A tryptophan is the only aromatic residue in this site on conjugal transfer protein TrbM from Pasteurellaceae, where leucines and isoleucines lie among charged side chains. The binder is a helical miniprotein of 74 residues. All structures and outcomes here come from computation, not from an assay.

Target sequence: MKNLKLSLILSGLIILSSNNTLANGEILTGDPRLACEAILCLSSGKRPDECTPSIRRYFSITDKKLHRLIRKRLNFLNLCPKDNKGIDKDVLARIGLDQEKQKRGMDSLTNVIIHLPHECTSKSLNAQIQRRVERSCDGGKNCDYSYYYRISPKMPQSCIDLKNHEWTRIELPIQYGNNNWVEGSQYSHPPLPPIWFLKDDLEKFKSKQMPR

Starting binder: MTEKEVIKKLKEIIKKFKNGEITESELISKARNLFRYMSPSLALVYFLIVLEAIKYKDNPERLEEILKVLEEEL

Computed backbone of the complex, before any changes:
């Protein structure tokens, strides 16, 4: 008499069937895909519009404490596989990217990216507003406050590091025009003229100002 | 899409980039789309190959070396 082991056989068959689906379904999806794409997209100055979801996902990571922000960013970027246990190392070695160069370059690039304050674009740089409050107290009784605003003239060091990384091809904007402090209210400022331009955009801007 | 089909498409895209038929922006767009069909363990390999091709944009001999390696994987 054969024992009632049909249920164990059916359970075993179900388990075996699901393994092939996981192997075929192991494609780069979700946050791991967005992490890989963010690294690729941030490494180039010629970012196609298709980069927007990954870059937006990356810069949506926030925290009030810098050290927690950096940890969260690193955890996100590490979702992109950088472990070569499942990677054919021979392909990369044949193009001259030995294991040490791969690790050093990826670690250094990741270290730059986790410190980026923004995309290092002219749009991002022109969005950085400095605010200065000046207080004038008449005999210490009544205080008048004046609020001054300008576009930050500071190029972030991490944007410079991104440009200078051996694996990146980044063009950084340059400054042009006046960046005087402009008086506003406590909660708003007048429109501030842009001061950060890519070189080609600046040449177009200047050509529009030239008499013909 | 199989891994060999991905490698074949990546080779075609890099060849077009070498020949000036597509821009750096178009290379990134097409390569990014191909990564959607890769296992996570292989994404690093192809990511680094794309970055290497961009780095040597003006060096057709180097780009040809990369293309030869990709051909040998097919």
């Amino acid at each position: 008499m054969k024992n009632l082991k049909l249920s164990l056989i059916l359970s075993g068959l179900i388990i075996l069937s699901s393994n092939n689906t996981l192997a075929n379904g192991e494609i780069l999806t979700g946050d791991p895909r967005l992490a890989c794409e963010a690294i690729l997209c941030l490494s180039s100055g010629k970012r196609p519009d298709e980069c927007t979801p990954s870059i937006r996902r990356y810069f949506s990571i926030t925290d009030k404490k810098l050290h927690r922000l950096i940890r969260k960013r690193l955890n996100f970027l590490n979702l992109c596989p950088k472990d070569n246990k499942g990677i054919d190392k021979d392909v990369l070695a044949r193009i001259g990217l030995d294991q040490e160069k791969q690790k050093r370059g990826m670690d250094s690039l990741t270290n730059v990216i986790i410190h980026l304050p923004h995309e290092c674009t002219s749009k991002s740089l022109n969005a950085q507003i400095q605010r200065r409050v000046e207080r004038s107290c008449d005999g210490g009784k009544n205080c008048d406050y004046s609020y001054y605003y300008r576009i930050s003239p500071k190029m972030p060091q991490s944007c410079i590091d991104l440009k200078n990384h051996e694996w990146t091809r980044i063009e950084l904007p340059i400054q042009y025009g006046n960046n005087n402090w402009v008086e506003g209210s406590q909660y708003s400022h007048p429109p501030l003229p842009p001061i950060w331009f890519l070189k080609d955009d600046l040449e177009k801007f200047k050509s529009k100002q030239m008499p013909r | 899409m199989t891994e060999k089909e991905v490698i074949k498409k990546l080779k075609e895209i890099i060849k077009k980039f070498k020949n000036g038929e597509i821009t750096e922006s178009e290379l990134i767009s097409k390569a990014r789309n191909l990564f959607r069909y890769m296992s996570p363990s292989l994404a690093l390999v192809y990511f680094l190959i794309v970055l290497e091709a961009i780095k040597y944009k003006d060096n057709p001999e180097r780009l040809e070396e990369i293309l030869k390696v990709l051909e040998e994987e097919l």

The binder's helix 2 lies against target L40, P48 and E50, helix 3 reaches the tryptophan, W167, and helix 4 meets target R94 and I95. Each step makes substitutions in the binder and is compared with the reference, the best design so far.

## Step 1: positions 41 and 54

Problem: In helix 3, S41 grazes the target's P81–I87 loop, while I54 rests on target R169 and hydrogen-bonds to it through the backbone. What does S41→G/I54→M do?

Solution: The pair is predicted to improve binding and becomes the reference. M54 keeps the backbone bond and reaches target S44, while G41 only skims the loop. Methionine's reach may help, but neither substitution is tested alone.

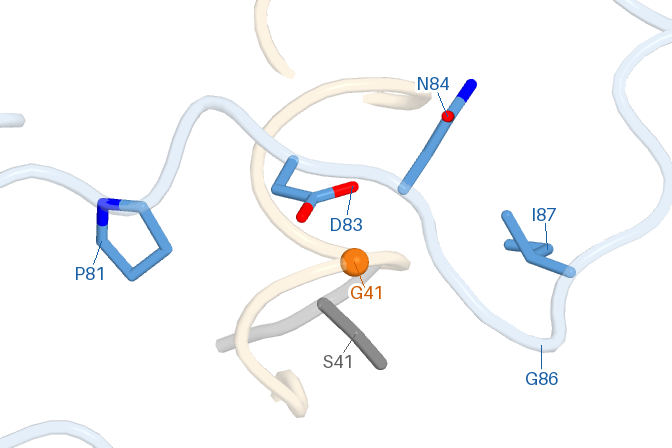
S41→G near target P81, D83, N84 and I87, with the old side chain gray, the new one orange and target residues blue. In every panel, a dashed line is a polar contact in that particular model; the text counts only contacts that most of the models share.

## Step 2: position 69

Problem: V69, in helix 4, packs against target V91, R94 and I95. How does V69→T fare?

Solution: It is computed to be unfavorable. T69 retains target R94 and I95 but loses V91. Threonine resembles valine in shape, so its hydroxyl is probably a poor match for this greasy patch.

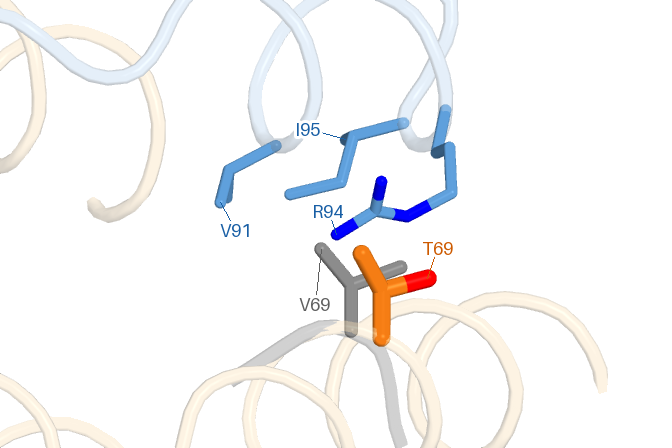
V69→T beside target V91, R94 and I95.

## Step 3: positions 57 and 66

Problem: Loop residue K57 lies against the like-charged target R169, and I66 brushes target I95. What follows from K57→R/I66→V?

Solution: The change is predicted to impair binding. R57 preserves the like-charge pairing and V66 packs on target I95, but binder V69 and E73 lose their contacts with target R94. Helix 4 may sit less well.

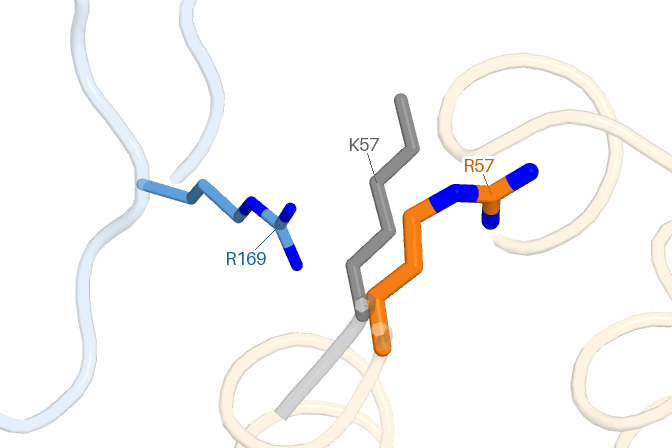
K57→R next to target R169.

## Step 4: positions 29, 41, 54 and 62

Problem: S29 touches target P48, G41 skims the loop at target N84, M54 meets target S44 and R169, and R62 hydrogen-bonds to the backbone of target I95. What about S29→E/G41→R/M54→I/R62→K?

Solution: This set is computed to be unfavorable. R41 reaches target P81, but E29 has no stable partner, and I54 and K62 lose their hydrogen bonds. Any of these losses could contribute.

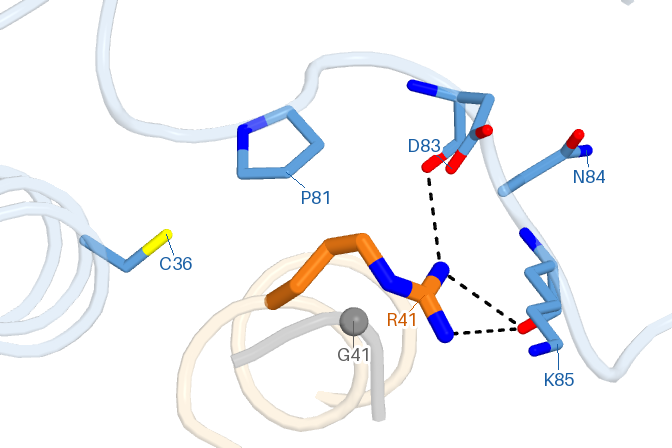
G41→R near target P81, D83 and N84, with the old binder overlaid on the new pose.

## Step 5: positions 25 and 72

Problem: S25 rests on target K46, and E72 forms a salt bridge with target R94. What is the effect of S25→N/E72→M?

Solution: Together they are predicted to impair binding. N25 adds a contact with target P48, but uncharged M72 only grazes R94. The missing salt bridge is a plausible cause.

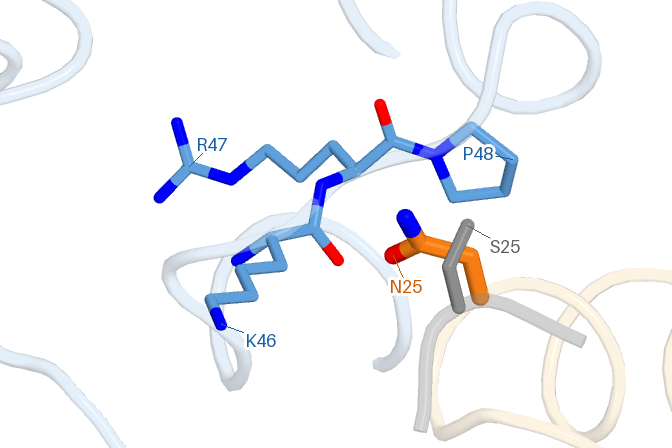
S25→N beside target K46, R47 and P48.

## Step 6: positions 37, 44, 47 and 49

Problem: Y37 has no stable partner. In helix 3, L44 packs on target K82, F47 on target I39, L40 and M106, and I49 on target L92. How does Y37→H/L44→G/F47→A/I49→M turn out?

Solution: The combination is computed to be favorable and is carried forward. H37 and A47 make no lasting contact, and G44 and M49 touch the target only lightly. However, binder L51 gains target L40, and binder V45 gains target N84. Shedding bulk may let helix 3 settle better, though no substitution can be credited alone.

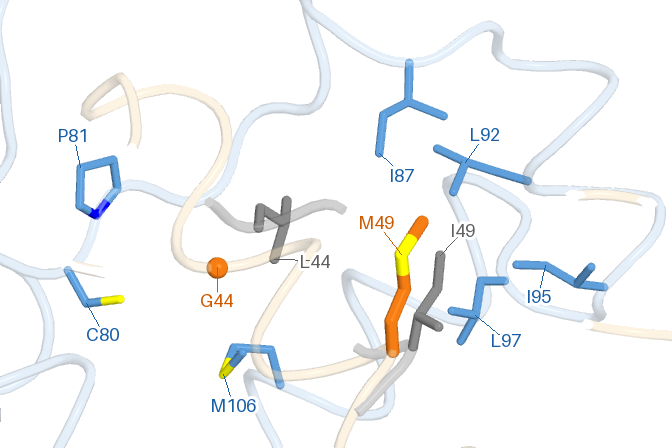
I49→M and L44→G among target C80, P81, I87, L92, I95 and L97.

## Step 7: positions 24, 35, 40 and 51

Problem: E24 hydrogen-bonds to target S44 and pairs with target R169. F35 covers target L28, C36, E37 and L40, P40 meets target P81, and L51 spans target L40 and W167. What does E24→G/F35→L/P40→S/L51→Y bring?

Solution: It is predicted to impair binding severely, and no reliable complex emerges. Glycine cannot make glutamate's polar links, and tyrosine may crowd target W167, but both explanations are conjecture.

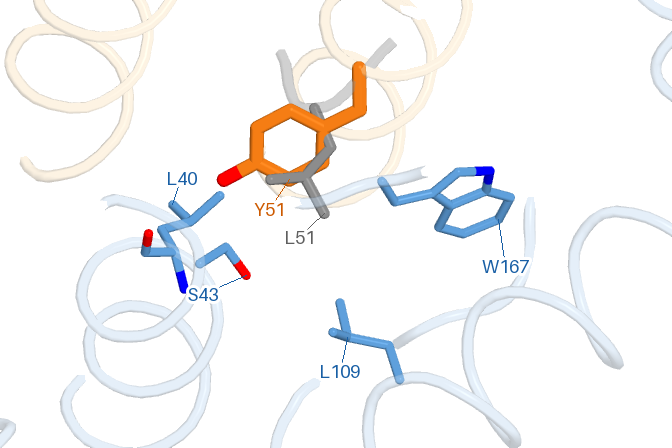
L51→Y with target L40, S43, L109 and W167.

## Step 8: position 72

Problem: E72 pairs with target R94. What happens with E72→I alone?

Solution: The substitution is computed to be unfavorable. I72 finds no lasting contact, and nothing else is substituted, which suggests that the acid's attraction to the arginine matters.

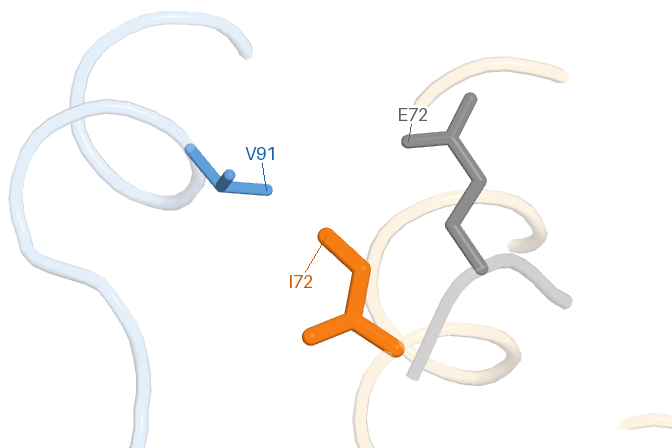
E72→I near target V91, with the old binder overlaid on the new pose.

## Step 9: positions 40 and 42

Problem: Early in helix 3, P40 packs on target P81, and L42 brushes target K85, G86 and I87. How does P40→I/L42→F compare?

Solution: It is computed to be strongly unfavorable. Yet I40 adds target L28 and a backbone hydrogen bond with target E26, and F42 packs on target G86 and I87. These contacts do not explain the drop, though proline may help shape the start of the helix.

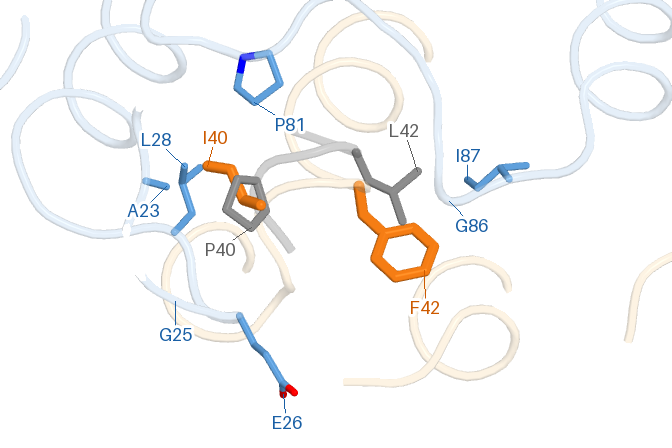
P40→I and L42→F with target E26, L28, P81, G86 and I87.

## Step 10: positions 28, 45, 51 and 62

Problem: I28 packs on target L40 and P48, V45 on target N84 and L92, and L51 on target L40 and W167. R62 bonds to target I95. What comes of I28→Y/V45→I/L51→P/R62→Q?

Solution: The set is predicted to impair binding greatly, leaving the binder's placement uncertain. Proline within helix 3 would break its backbone hydrogen bonding, and tyrosine may be too large at 28.

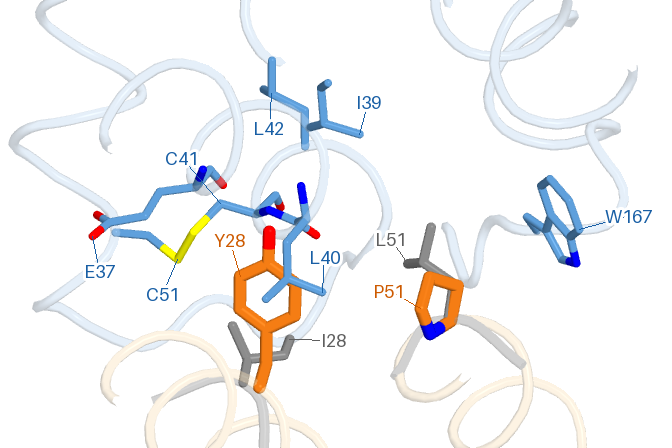
I28→Y and L51→P near target E37, L40 and W167, with the variant overlaid on the earlier pose.

## Step 11: position 43

Problem: A43, in helix 3, lightly touches target L28 and C36. What does A43→F do?

Solution: It is predicted to impair binding, although F43 packs on target C36 and C80. The ring may demand more room than this spot comfortably offers.

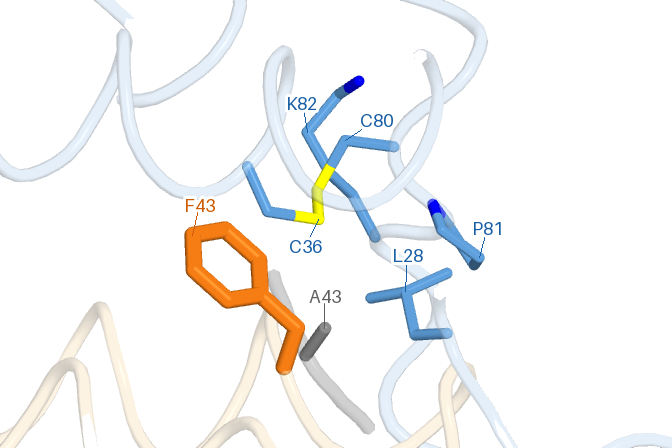
A43→F near target L28, C36, C80 and P81.

## Step 12: position 62

Problem: R62 packs on target I95 and hydrogen-bonds to its backbone. How does R62→K fare by itself?

Solution: It is computed to be about neutral, and the reference stands. K62 has no stable contact, so the arginine's bond appears dispensable. The loss in step 4 therefore probably arises from the other substitutions.

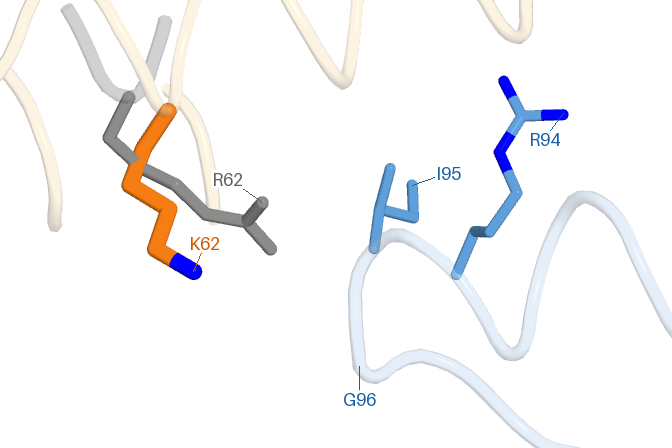
R62→K beside target R94, I95 and G96.

## Step 13: positions 51 and 73

Problem: L51 contacts target L40 and W167, while E73 lies on target I87 and V91. What about L51→M/E73→M?

Solution: Predicted binding is essentially unchanged, and the pair is not kept. M51 packs on target S43 and L109 instead, and M73 retains target I87. A flexible hydrophobic chain seems acceptable at 51, although opposing effects could cancel.

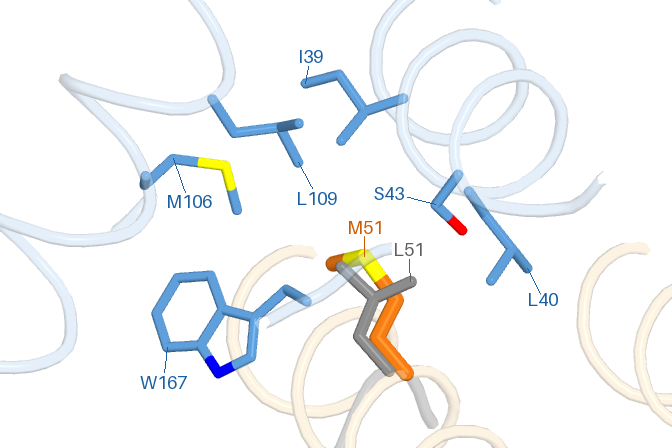
L51→M among target L40, S43, L109 and W167.

## Step 14: position 35

Problem: F35, in helix 2, covers target L28, C36, E37 and L40. What is the effect of F35→M?

Solution: This substitution is predicted to improve binding and enters the reference. M35 keeps only target C36 and E37, while binder I28 regains target S44. The slimmer, flexible chain may let helix 2 seat better.

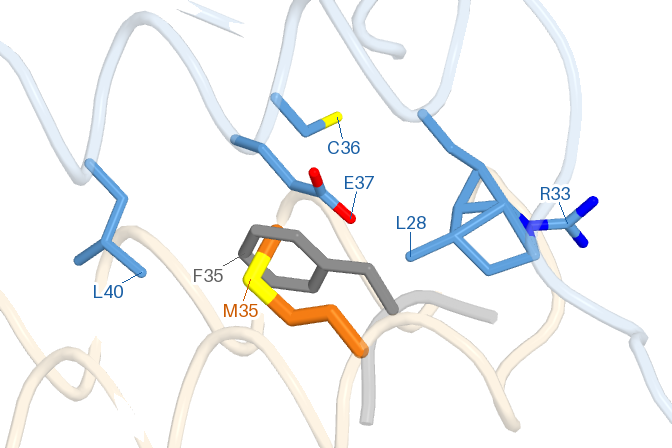
F35→M with target L28, C36, E37 and L40.

## Step 15: positions 29, 39, 55 and 72

Problem: S29 hydrogen-bonds to target E50, and loop residue S39 has no stable partner. K55 and E72 form salt bridges with target E166 and R94, respectively. How does S29→H/S39→V/K55→I/E72→Y turn out?

Solution: It is computed to be highly unfavorable. H29 packs on target E50 without the hydrogen bond, V39 stays free, I55 lies on target E166 and W167, and Y72 hydrogen-bonds to target R94. These contacts probably cannot replace the charge pairs.

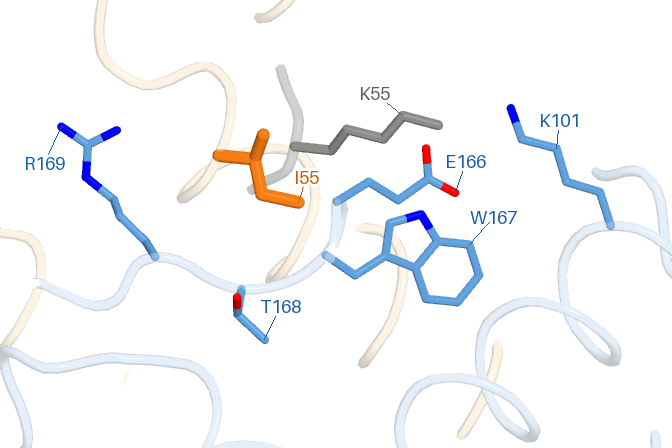
K55→I near target K101, E166 and W167.

## Step 16: positions 3, 29, 32 and 36

Problem: E3 touches target G86, and S29 bonds to target E50. R32 pairs with target E37 and bonds to the E50 backbone, while R36 grazes target I27, L28 and E37. What follows from E3→N/S29→Y/R32→K/R36→F?

Solution: These are predicted to impair binding sharply. N3 loses contact, Y29 packs on target P48 and E50, and F36 meets target R33. K32 keeps the salt bridge but sits near the like-charged R33. Both hydrogen bonds to target E50 disappear, a likely contributor.

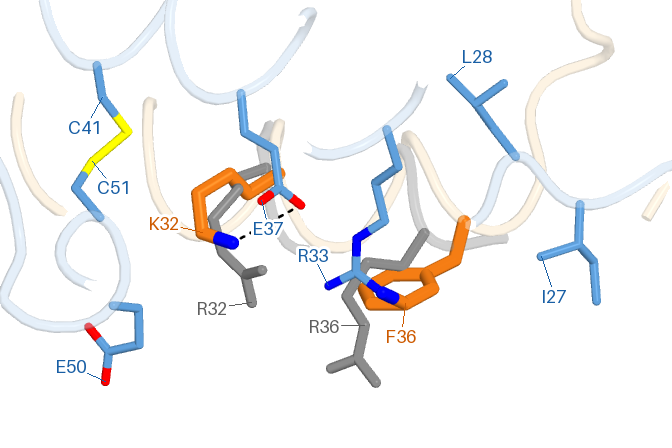
R32→K and R36→F around target R33, E37 and E50.

## Step 17: position 55

Problem: K55, in helix 3, pairs with target E166 but also lies near the positive target K101. What does K55→G do?

Solution: It is computed to be unfavorable. G55 makes a backbone hydrogen bond to target R169, but the E166 bridge vanishes, as does that between binder E24 and target R169. Lysine's attraction seems to outweigh its repulsion, and glycine may also loosen the helix.

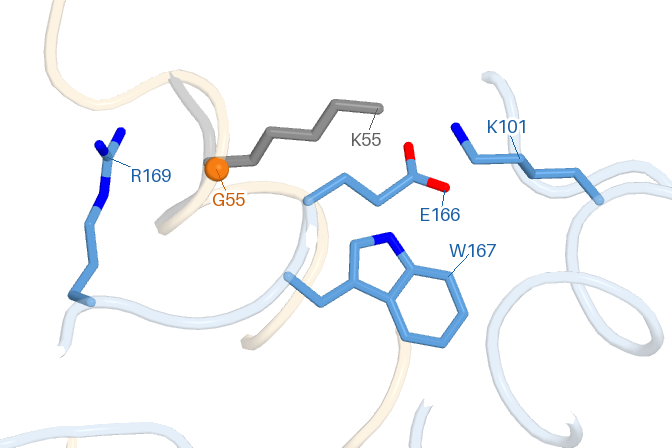
K55→G with target K101, E166, W167 and R169.

## Step 18: positions 40, 42, 48 and 72

Problem: P40 rests on target P81, L42 on target I87, and L48 on target Q102, M106 and W167. E72 pairs with target R94. How does P40→Q/L42→F/L48→N/E72→L fare?

Solution: The set is predicted to impair binding heavily, and the binder shifts position. Q40 adds target L28, F42 adds target G86, and L72 loses contact. N48 hydrogen-bonds to target Q102 but gives up M106. A polar amide probably suits this hydrophobic pocket poorly, though the other substitutions may share responsibility.

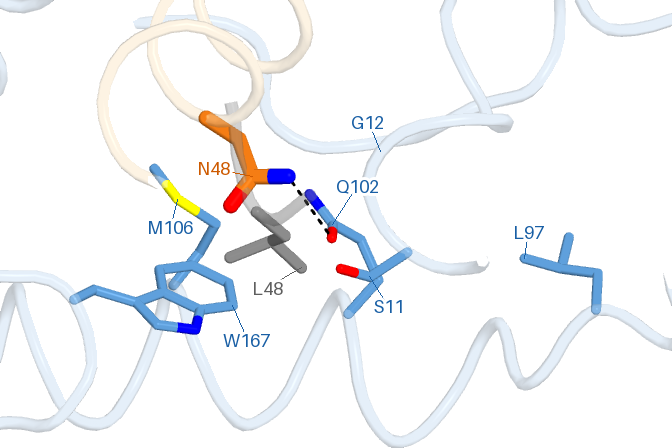
L48→N among target L97, Q102, M106 and W167.

## What the target wants

The best design comes from step 14 and carries F35→M/Y37→H/S41→G/L44→G/F47→A/I49→M/I54→M. It is predicted to bind far better than the start, with a confidently modelled interface.

Final binder: MTEKEVIKKLKEIIKKFKNGEITESELISKARNLMRHMSPGLAGVYALMVLEAMKYKDNPERLEEILKVLEEEL

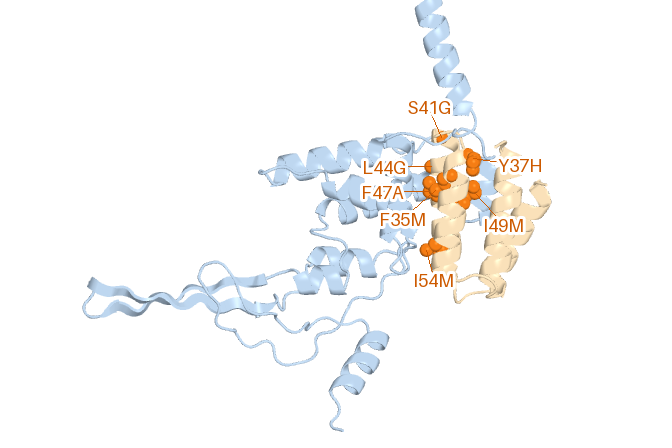
The final complex, with the target pale blue, the binder pale orange and side chains that differ from the start as orange spheres.

The predictions favor an aliphatic core: binder I28 and L51 on target L40, L48 and L51 on target W167, V45 and M49 on target I87 and L92, and V69 on target I95. Methionine is preferred to phenylalanine at binder 35, and alanine to phenylalanine at 43. Small residues at 41, 44 and 47 and methionine at 49 and 54 have support only in combination.

Around this core, the predictions favor complementary charges, most clearly binder E72 for target R94 and binder K55 for target E166. Binder E24 at target R169, and S29 and R32 at target E50, also look worth keeping, although they are changed only in groups. Binder 62 accepts either arginine or lysine.

The computed outcomes argue against removing those salt bridges, placing polar groups in hydrophobic patches, putting proline inside helix 3, or replacing binder P40 while enlarging L42. Extra contacts from bulkier side chains do not in themselves improve predicted binding.